# Reading an antibody interface on a MoaD/ThiS family protein

The site on this target poses a mixed chemical problem. Acidic side chains and histidines sit among alanines and threonines, so a binder has to cover small, weakly greasy patches while also satisfying charged and polar groups. The target is a MoaD/ThiS family protein from Actinomycetospora, and such proteins are typically small sulfur carriers with a ubiquitin-like fold. The binder is an antibody Fv, a heavy-chain and a light-chain variable domain. Every structure and every binding outcome described here was computed, not measured, and experiments might disagree.

Target sequence: MSTPTPGHATVRYFGGAKTVAGTASEQVSLALGTTVEDLVATLTDTHGHALARVFAASSFLLDEVALHERTAVVHDGAFLDVLPPSAGG

Starting antibody, heavy chain then light chain: VH: EVQLVESGGGLVQPGGSLRLSCAASGFTSSDFDIHWVRQAPGKGLEWVASIDTLVDLTSYADSVKGRFTISADTSKNTAYLQMNSLRAEDTAVYYCARVTVDSYDEDGLYYFQKKIYWGQGTLVTVSS VL: DIQMTQSPSSLSASVGDRVTITCRASQSVLIVLAWYQQKPGKAPKLLIYSASTLQSGVPSRFSGSRSGTDFTLTISSLQPEDFATYYCQQRLVPPFTFGQGTKVEIK

Predicted structure:
Amino acid sequence: MSTPTPGHATVRYFGGAKTVAGTASEQVSLALGTTVEDLVATLTDTHGHALARVFAASSFLLDEVALHERTAVVHDGAFLDVLPPSAGG
Amino acid sequence: EVQLVESGGGLVQPGGSLRLSCAASGFTSSDFDIHWVRQAPGKGLEWVASIDTLVDLTSYADSVKGRFTISADTSKNTAYLQMNSLRAEDTAVYYCARVTVDSYDEDGLYYFQKKIYWGQGTLVTVSS
Amino acid sequence: DIQMTQSPSSLSASVGDRVTITCRASQSVLIVLAWYQQKPGKAPKLLIYSASTLQSGVPSRFSGSRSGTDFTLTISSLQPEDFATYYCQQRLVPPFTFGQGTKVEIK
């Protein structure tokens, strides 16, 4: 018999994402099966549309591995890094 | 202590206009995300419109597009709903709701929590 | 527009009962779903956001879950103060539509 186990992910904001989010990192509680797109959408609902614009322009690392698809499941203890584009063009 | 107060409701004839106000006090941020939600007597909740002043983004329910305009004066911490070409089906209690985020530390971990503050509502009656 | 279909429209239950209310979205809203409680003559109160995150100050007997586009609000042991109408709302894309509500009556 499984019991729902709350999990947590750490979202880390780099560069301009840190300024818009107002923090270098935050903890987010996870339900089983939460994907990166779920996480991005709930962070947008919580923080607002300025952060949504940052997410749209950013690349992501999940546990330091470049993310190809946002449908990837975020496991308990995962790190999601938000990397806005560099100024180098 | 934070507070939202709606005003501007009343009795109006079909085709008339009213302007609702949502005055905020006690909030620390000058930018805000305000929603108008209405409830016809004995009916459910209906989302009407929202404004996010940080990015100047407005949105409307289909039932009010072209007739209602949401706006804000951030210097007065006040949002407005201009309601034109009013119809009987617009009769409702109108609530404003302000979405905010708070942060906290727990055991060395940094969290955010969403909060929604609601006014007490203002009644709009559209009747001949 | 995304329609939110709540069921049941009303229910009666006794103190201590487990109560389950469901809400179905007409298309994916990811996890961006909120639950509200409203008592007569009062403004709504946020209970749950992001499908399962309990708002600060809300008793732990309230919980939310998601399976695809189906969302569930559960009250594990109904209390007299839980007599109210409950609404879901999708908050992913405007218009941010509500379900039609579920009235919970205490026997």

Residues are numbered sequentially along each chain, not by an antibody scheme. In the starting model, heavy-chain CDR-H2 sat over target His49, Ala50 and Arg53. CDR-H3 reached from target Gln27 to Asp45, and the light chain covered the helical stretch from Glu37 to Asp45. The starting antibody was the first current lead.

## 1. Light-chain Leu30Ala

Light-chain Leu30, in CDR-L1, rested against target Glu37. The edit cut this side chain back to a single methyl group.

As a variant of the current lead, the Leu30Ala mutant was predicted to be a far weaker binder of the target, so the lead stayed as it was. Ala30 made no steady contact with the target. Nearby, light-chain Arg91 lost its salt bridge with target Asp45, while light-chain Ser50 exchanged its hydrogen bond to Thr42 for bonds to Asp45. The likely reason is size: alanine is too small to replace the surface that leucine buried.

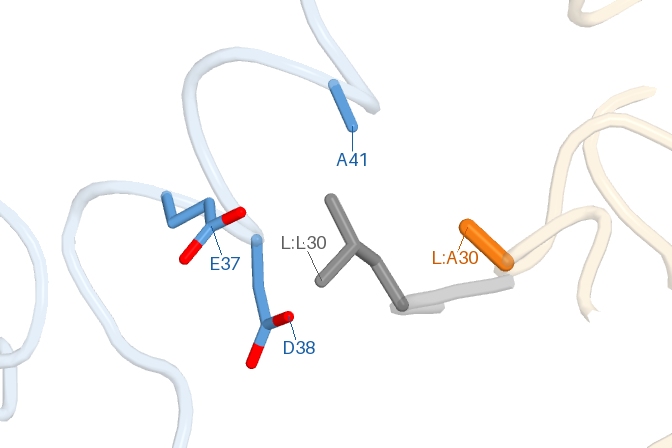
Light-chain Leu30Ala, with the old side chain in gray, the new one in orange and target residues Glu37, Asp38 and Ala41 in blue. Only one of the repeated predictions is pictured each time, with dashes for its possible hydrogen bonds; the discussion ignores those that don't recur across predictions.

## 2. Heavy-chain Val101His with Lys114Glu

Both positions are in CDR-H3. Heavy-chain Val101 only grazed target Thr46, whereas heavy-chain Lys114 lay against target Asp45 and formed a salt bridge with it. This mutant placed an imidazole at 101 and a carboxylate at 114.

From what the model says, the pair likely diminished binding, and by a large margin; the lead was kept. The model did not settle on a reliable placement for this mutant, so no new contacts can be read. Glutamate near Asp45 would put two negative charges close together, which may have contributed, but the two edits were not separated.

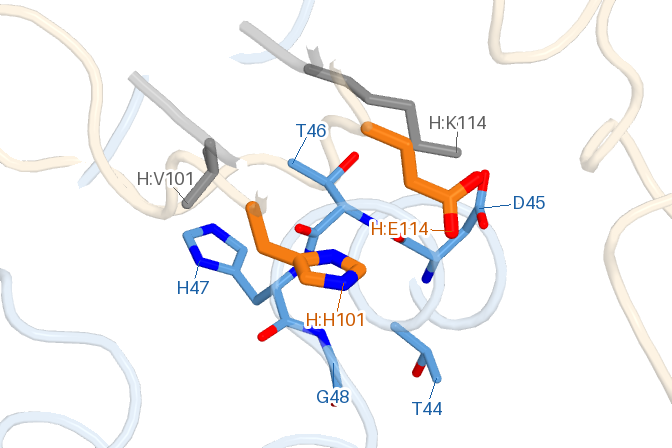
Heavy-chain Val101His and Lys114Glu, laid onto the earlier design's pose, with target residues Thr44, Asp45, Thr46, His47 and Gly48.

## 3. Heavy-chain Leu109Thr with light-chain Leu30Asn

Heavy-chain Leu109, in CDR-H3, covered part of target Gln27. Light-chain Leu30 again sat against Glu37. Both leucines were exchanged for smaller, more polar residues.

The status of this double mutant: predicted affinity fell far below that of the current lead, which did not change. Its pose was too uncertain for contacts to be assigned. Both edits gave up hydrophobic surface, a plausible cause, though their shares of the loss cannot be told apart.

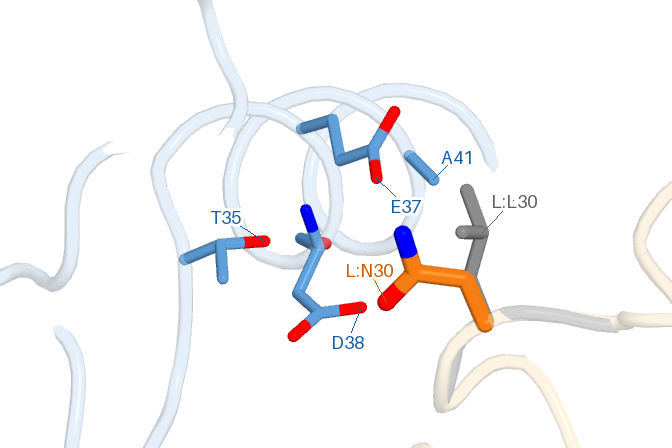
Light-chain Leu30Asn, laid onto the earlier design's pose, with target residues Thr35, Glu37, Asp38 and Ala41.

## 4. Heavy-chain Phe112Tyr with light-chain Leu30Tyr

Heavy-chain Phe112, in CDR-H3, nestled among target Thr23, Glu26 and His47. Light-chain Leu30 was still beside Glu37. The mutant put a tyrosine at each position.

Predicted binding affinity turned out far lower, and the current lead carried on unaltered. Once more the model offered no dependable pose. Tyrosine is bulkier than leucine and adds a hydroxyl, so position 30 may have been crowded, but the simultaneous change at 112 leaves the cause open.

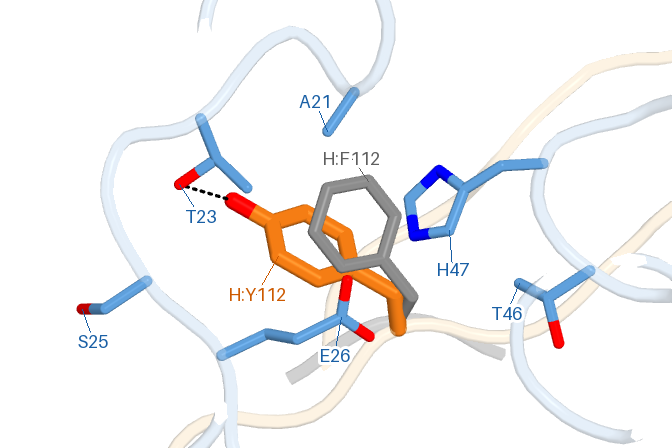
Heavy-chain Phe112Tyr, with target residues Ala21, Thr23, Ser25, Glu26, Thr46 and His47.

## 5. Heavy-chain Val99Asn with Asp105Glu

Both residues belong to CDR-H3, and neither had a steady contact with the target. One edit replaced a hydrophobic side chain with an amide; the other lengthened an acid by one carbon.

Of the two, the better predicted binder was the mutant, and both edits were carried into the new lead. Neither Asn99 nor Glu105 touched the target steadily. The one recorded gain was elsewhere: the side chain of heavy-chain Lys114 added a hydrogen bond to the backbone of Asp45. The edits may have acted indirectly through the loop, but the contacts do not show how.

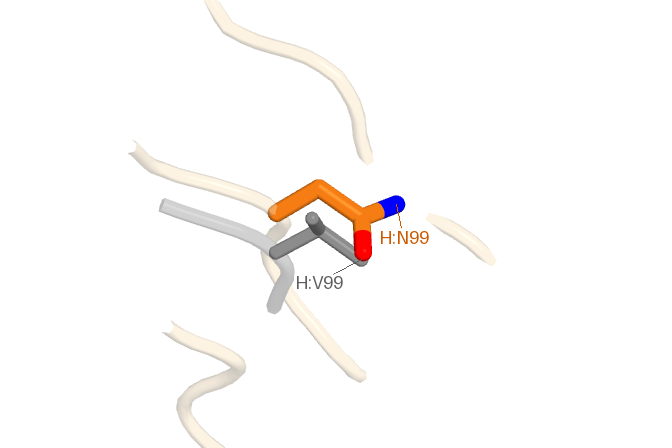
Heavy-chain Val99Asn, where no target residue is close enough to be drawn.

## 6. Light-chain Ile31Leu

Light-chain Ile31, in CDR-L1, lay against target Asp38 and Thr42. Leucine has the same number of carbons, branched at a different point.

As a variant of the current lead, the Ile31Leu mutant was predicted to be a stronger binder of the target, and it became the lead. Leu31 kept Asp38, left Thr42 and reached Ala31 and Thr34. Light-chain Leu30 now also met Ala41. Ser50 rested on Thr42 in place of its hydrogen bond there, and heavy-chain Val101 drew away from Thr46. The gain probably reflects a hydrophobic side chain of unchanged size meeting small target residues more favorably.

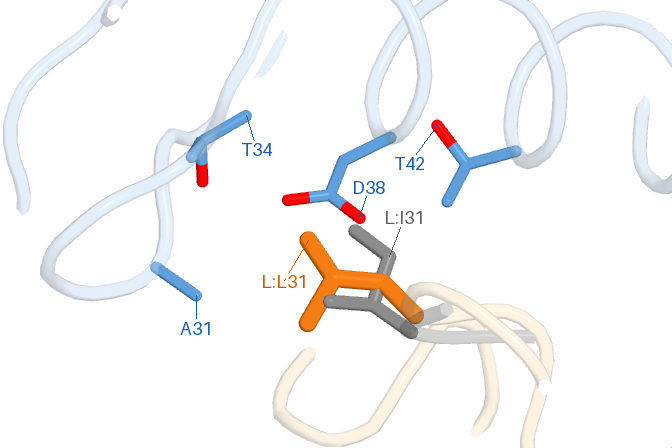
Light-chain Ile31Leu, with target residues Ala31, Thr34, Asp38 and Thr42.

## 7. Light-chain Thr53Asn

Light-chain Thr53, in CDR-L2, had no steady contact with the target. The edit exchanged its hydroxyl for a slightly longer amide.

From what the model says, the edit likely had no real effect on binding, and it was not carried forward. Asn53 just reached target Ser29, and heavy-chain Val101 settled back against Thr46. A glancing contact at the rim probably adds little.

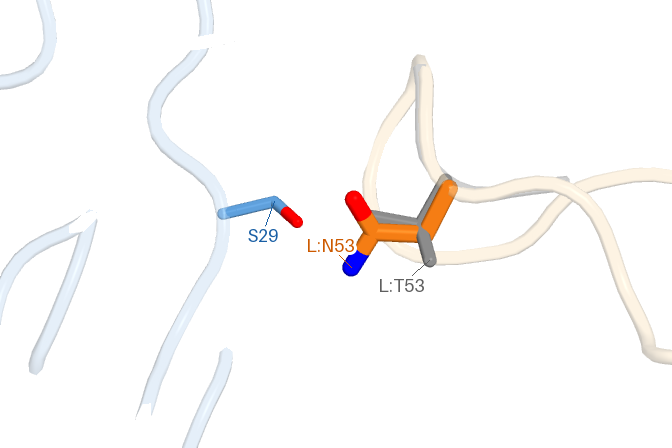
Light-chain Thr53Asn, with target residue Ser29.

## 8. Heavy-chain Ser103Lys with Lys114Leu

Both positions are in CDR-H3. Heavy-chain Ser103 had no steady contact with the target. Heavy-chain Lys114 was fully engaged with Asp45, through a salt bridge, a hydrogen bond to its backbone and side-chain packing. The mutant introduced a lysine at 103 and removed the one at 114.

The status of this pair: predicted affinity improved over the current lead, and both edits were kept. Lys103 formed a hydrogen bond to the backbone of target Gly22. Leu114 had only slight contact with Asp45 and Thr46, while Val101 again leaned on Thr46. The new polar contact may have helped to offset the lost salt bridge, but the edits were not tested apart.

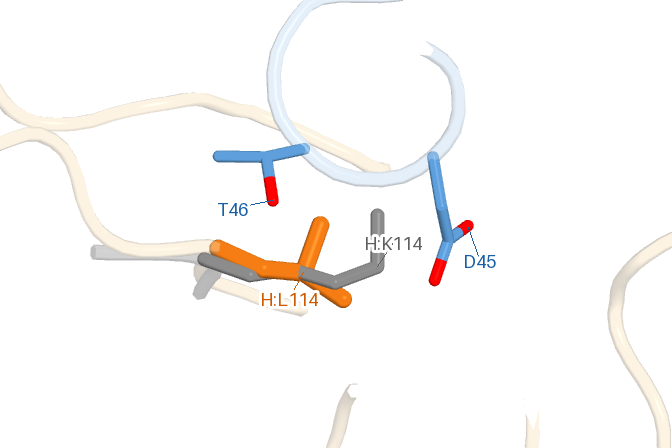
Heavy-chain Lys114Leu, with target residues Asp45 and Thr46.

## 9. Heavy-chain Leu57His with light-chain Arg91Ala

Heavy-chain Leu57, in CDR-H2, covered part of target His49. Light-chain Arg91, in CDR-L3, lay along Asp45 and paired with its charge. The edits brought in an imidazole at 57 and a methyl group at 91.

Predicted binding affinity turned out far lower, so neither edit was adopted. No trustworthy pose emerged. Losing the positive charge opposite Asp45 is a reasonable suspect, although the change at 57 could also have contributed.

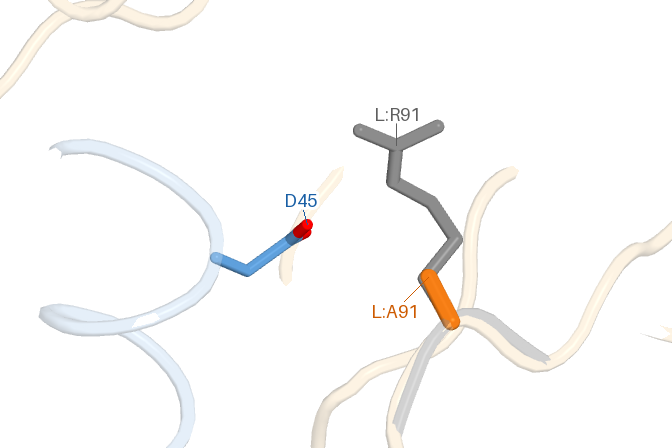
Light-chain Arg91Ala, laid onto the earlier design's pose, with target residue Asp45.

## 10. Heavy-chain Asp33Glu with Phe112Tyr

Heavy-chain Asp33, in CDR-H1, made only light contact with target His49. Heavy-chain Phe112 still sat among Thr23, Glu26 and His47. This mutant lengthened the acid and gave the ring a hydroxyl.

Of the two, the better predicted binder was the current lead, by a clear but not extreme margin. Glu33 grazed Gly48 as well as His49, and Tyr112 touched the same three residues as phenylalanine had. The hydrogen bond from Lys103 to Gly22 disappeared, which may account for some of the loss. Neither edit can be blamed alone.

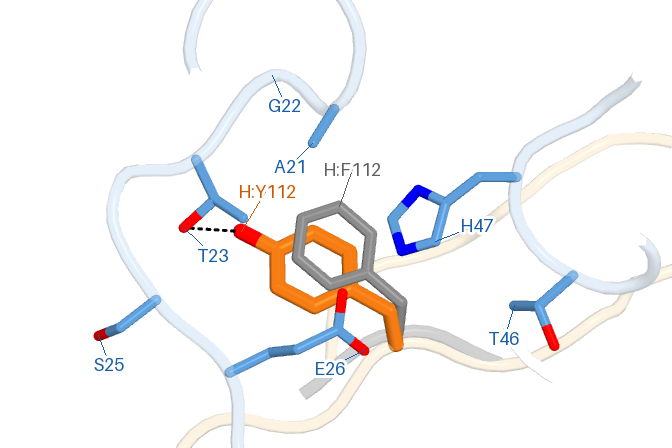
Heavy-chain Phe112Tyr, with target residues Ala21, Gly22, Thr23, Ser25, Glu26, Thr46 and His47.

## 11. Heavy-chain Gln113Glu with Leu114Ala

These CDR-H3 neighbors both had slight contacts: Gln113 with target Thr46, and Leu114 with Asp45 and Thr46. The mutant made 113 acidic and shortened 114.

As a variant of the current lead, this mutant was predicted to be an about equally effective binder, and the lead was retained. Glu113 lost its steady contact, and Ala114 just touched Thr46. Little contact was there to lose, which probably explains the small effect.

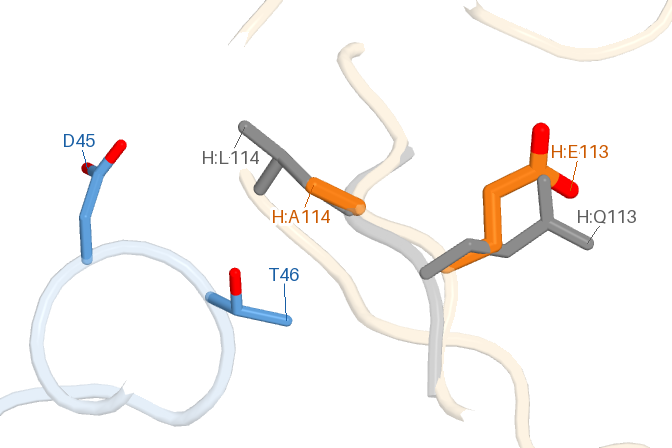
Heavy-chain Gln113Glu and Leu114Ala, with target residues Asp45 and Thr46.

## 12. Light-chain Leu30Trp with Ser50Leu

In the current lead, light-chain Leu30 was in contact with Glu37, Asp38 and Ala41. Light-chain Ser50, in CDR-L2, lay against Thr42. Both edits installed larger hydrophobic side chains.

From what the model says, this pair likely diminished binding severely, and the lead remained in place. The complex could not be placed with confidence. Excess bulk is the simplest explanation, but it could have arisen at either position.

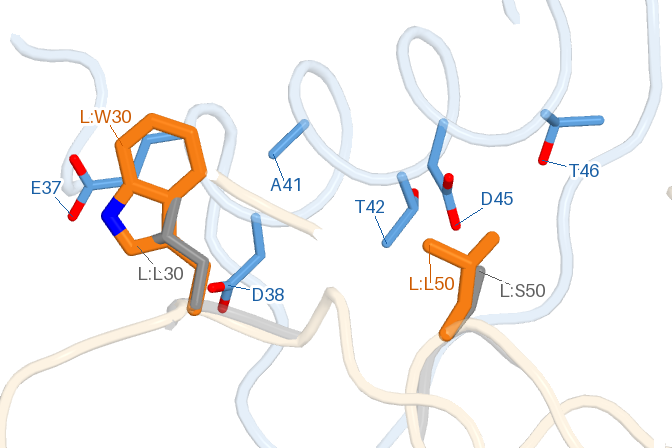
Light-chain Leu30Trp and Ser50Leu, laid onto the earlier design's pose, with target residues Glu37, Asp38, Ala41, Thr42, Asp45 and Thr46.

## 13. Heavy-chain Val55Phe with Tyr111Pro

Heavy-chain Val55, in CDR-H2, fitted against His49, Ala50 and Arg53, and its backbone hydrogen-bonded to Arg53. Heavy-chain Tyr111, in CDR-H3, covered Gln27. The edits put a large aromatic ring at 55 and a proline at 111.

The status of this double mutant: predicted affinity was greatly diminished versus the current lead, which stood. No reliable pose was available. Phenylalanine may be too large for valine's place, and proline removes tyrosine's aromatic ring; the result does not say which mattered more.

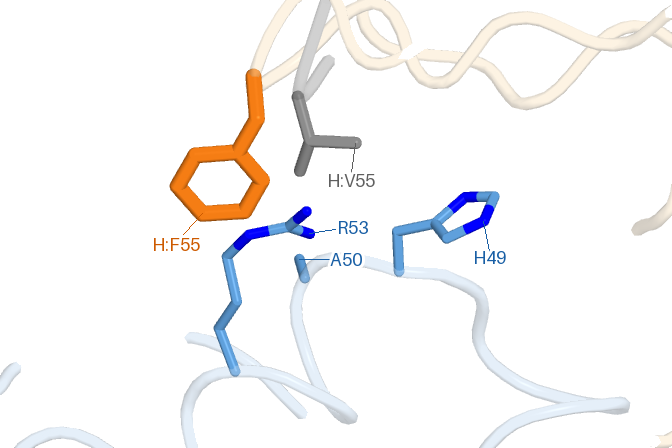
Heavy-chain Val55Phe, with target residues His49, Ala50 and Arg53.

## 14. Heavy-chain Asp52Glu with Leu57Val

Both positions are in CDR-H2, facing target His49. Asp52 hydrogen-bonded to it and lay against it, while Leu57 provided hydrophobic cover. The edits lengthened the acid and trimmed the leucine.

Predicted binding affinity turned out essentially unchanged, and the edits were left out of the lead. Glu52 kept the hydrogen bond to His49, added one to that residue's backbone and touched Gly48. Val57 left His49 and barely met Arg53. Light-chain Tyr49 also came to rest on Thr46. The longer acid's gains may have balanced the smaller side chain's loss.

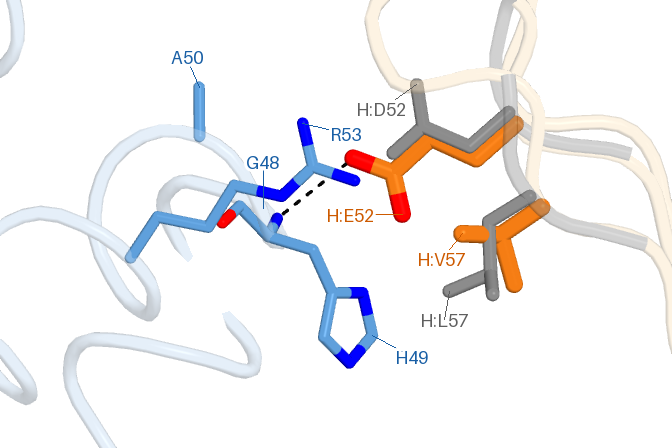
Heavy-chain Asp52Glu and Leu57Val, with target residues Gly48, His49, Ala50 and Arg53.

## 15. Heavy-chain Phe112Leu with light-chain Leu30Ala

Heavy-chain Phe112 contacted Thr23, Glu26 and His47, and light-chain Leu30 contacted Glu37, Asp38 and Ala41. This mutant replaced the aromatic ring with leucine and shortened residue 30 to alanine.

Of the two, the better predicted binder was the current lead, by a wide margin. Leu112 kept Glu26 and His47 but lost Thr23. Ala30 retained only faint contact with Asp38 and Ala41. Lost hydrophobic surface at both positions fits the result. Leu30Ala alone had also been predicted to be severe in the starting antibody, so the share due to position 112 is unknown.

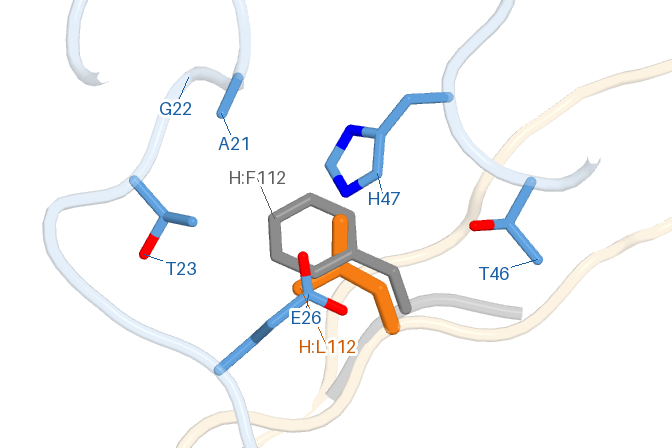
Heavy-chain Phe112Leu, with target residues Ala21, Gly22, Thr23, Glu26, Thr46 and His47.

## 16. Heavy-chain Asp33Leu

Heavy-chain Asp33, in CDR-H1, just brushed His49. The edit replaced its negative charge with a hydrophobic side chain.

As a variant of the current lead, the Asp33Leu mutant was predicted to be an about equally effective binder and was not adopted. Leu33 lay more fully against His49, and heavy-chain Leu114 moved onto Thr46. The contacts do not explain why this extra packing brought no predicted gain; losing the acid may have cancelled it.

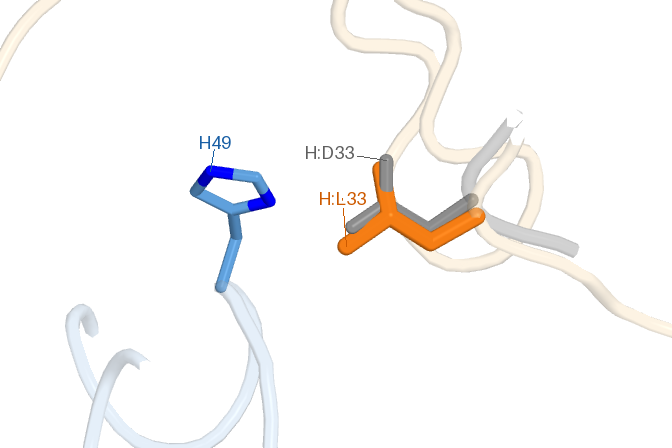
Heavy-chain Asp33Leu, with target residue His49.

## The final design

The strongest predicted binder was the lead established by Ser103Lys with Lys114Leu. It carried heavy-chain Val99Asn, Ser103Lys, Asp105Glu and Lys114Leu, plus light-chain Ile31Leu. It was predicted to bind far better than the starting antibody, with a confidently modelled interface.

Final antibody, heavy chain then light chain: VH: EVQLVESGGGLVQPGGSLRLSCAASGFTSSDFDIHWVRQAPGKGLEWVASIDTLVDLTSYADSVKGRFTISADTSKNTAYLQMNSLRAEDTAVYYCARNTVDKYEEDGLYYFQLKIYWGQGTLVTVSS VL: DIQMTQSPSSLSASVGDRVTITCRASQSVLLVLAWYQQKPGKAPKLLIYSASTLQSGVPSRFSGSRSGTDFTLTISSLQPEDFATYYCQQRLVPPFTFGQGTKVEIK

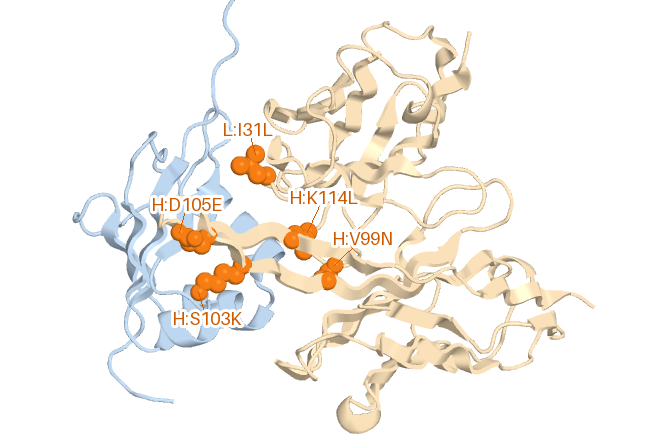
The whole final complex, with the target in pale blue, the binder in pale orange and the side chains that differ from the start as orange spheres.

## What this target wants from a binder

The predictions favor a medium-sized hydrophobic side chain at light-chain 30, over Glu37, Asp38 and Ala41. Alanine alone was far worse there, and the mutants carrying asparagine, tyrosine or tryptophan also did badly, though each had a second edit. Leucine at light-chain 31 was favored over isoleucine, beside Ala31, Thr34 and Asp38.

On the heavy chain, the predictions support keeping Phe112 against Thr23, Glu26 and His47, since every mutant that changed it lost ground, always alongside another edit. Val55 and Tyr111 are also best left alone, with the same doubt. At 52, an acid suits His49, and either aspartate or glutamate seems workable. Position 57 appears to tolerate valine, at least beside Glu52, while histidine there remains suspect.

Around Asp45, light-chain Arg91 offers a matching charge and is worth keeping, although its removal was never isolated. Heavy-chain 114 need not be positive: leucine came with a predicted gain alongside Lys103, and alanine held steady beside Glu113. Glutamate at 114 is best avoided, with the caution that it was tried only together with Val101His. A lysine at 103 can reach the backbone of Gly22. Heavy-chain 33 and light-chain 53 offered little predicted benefit from the edits tried, so the core contacts deserve attention first.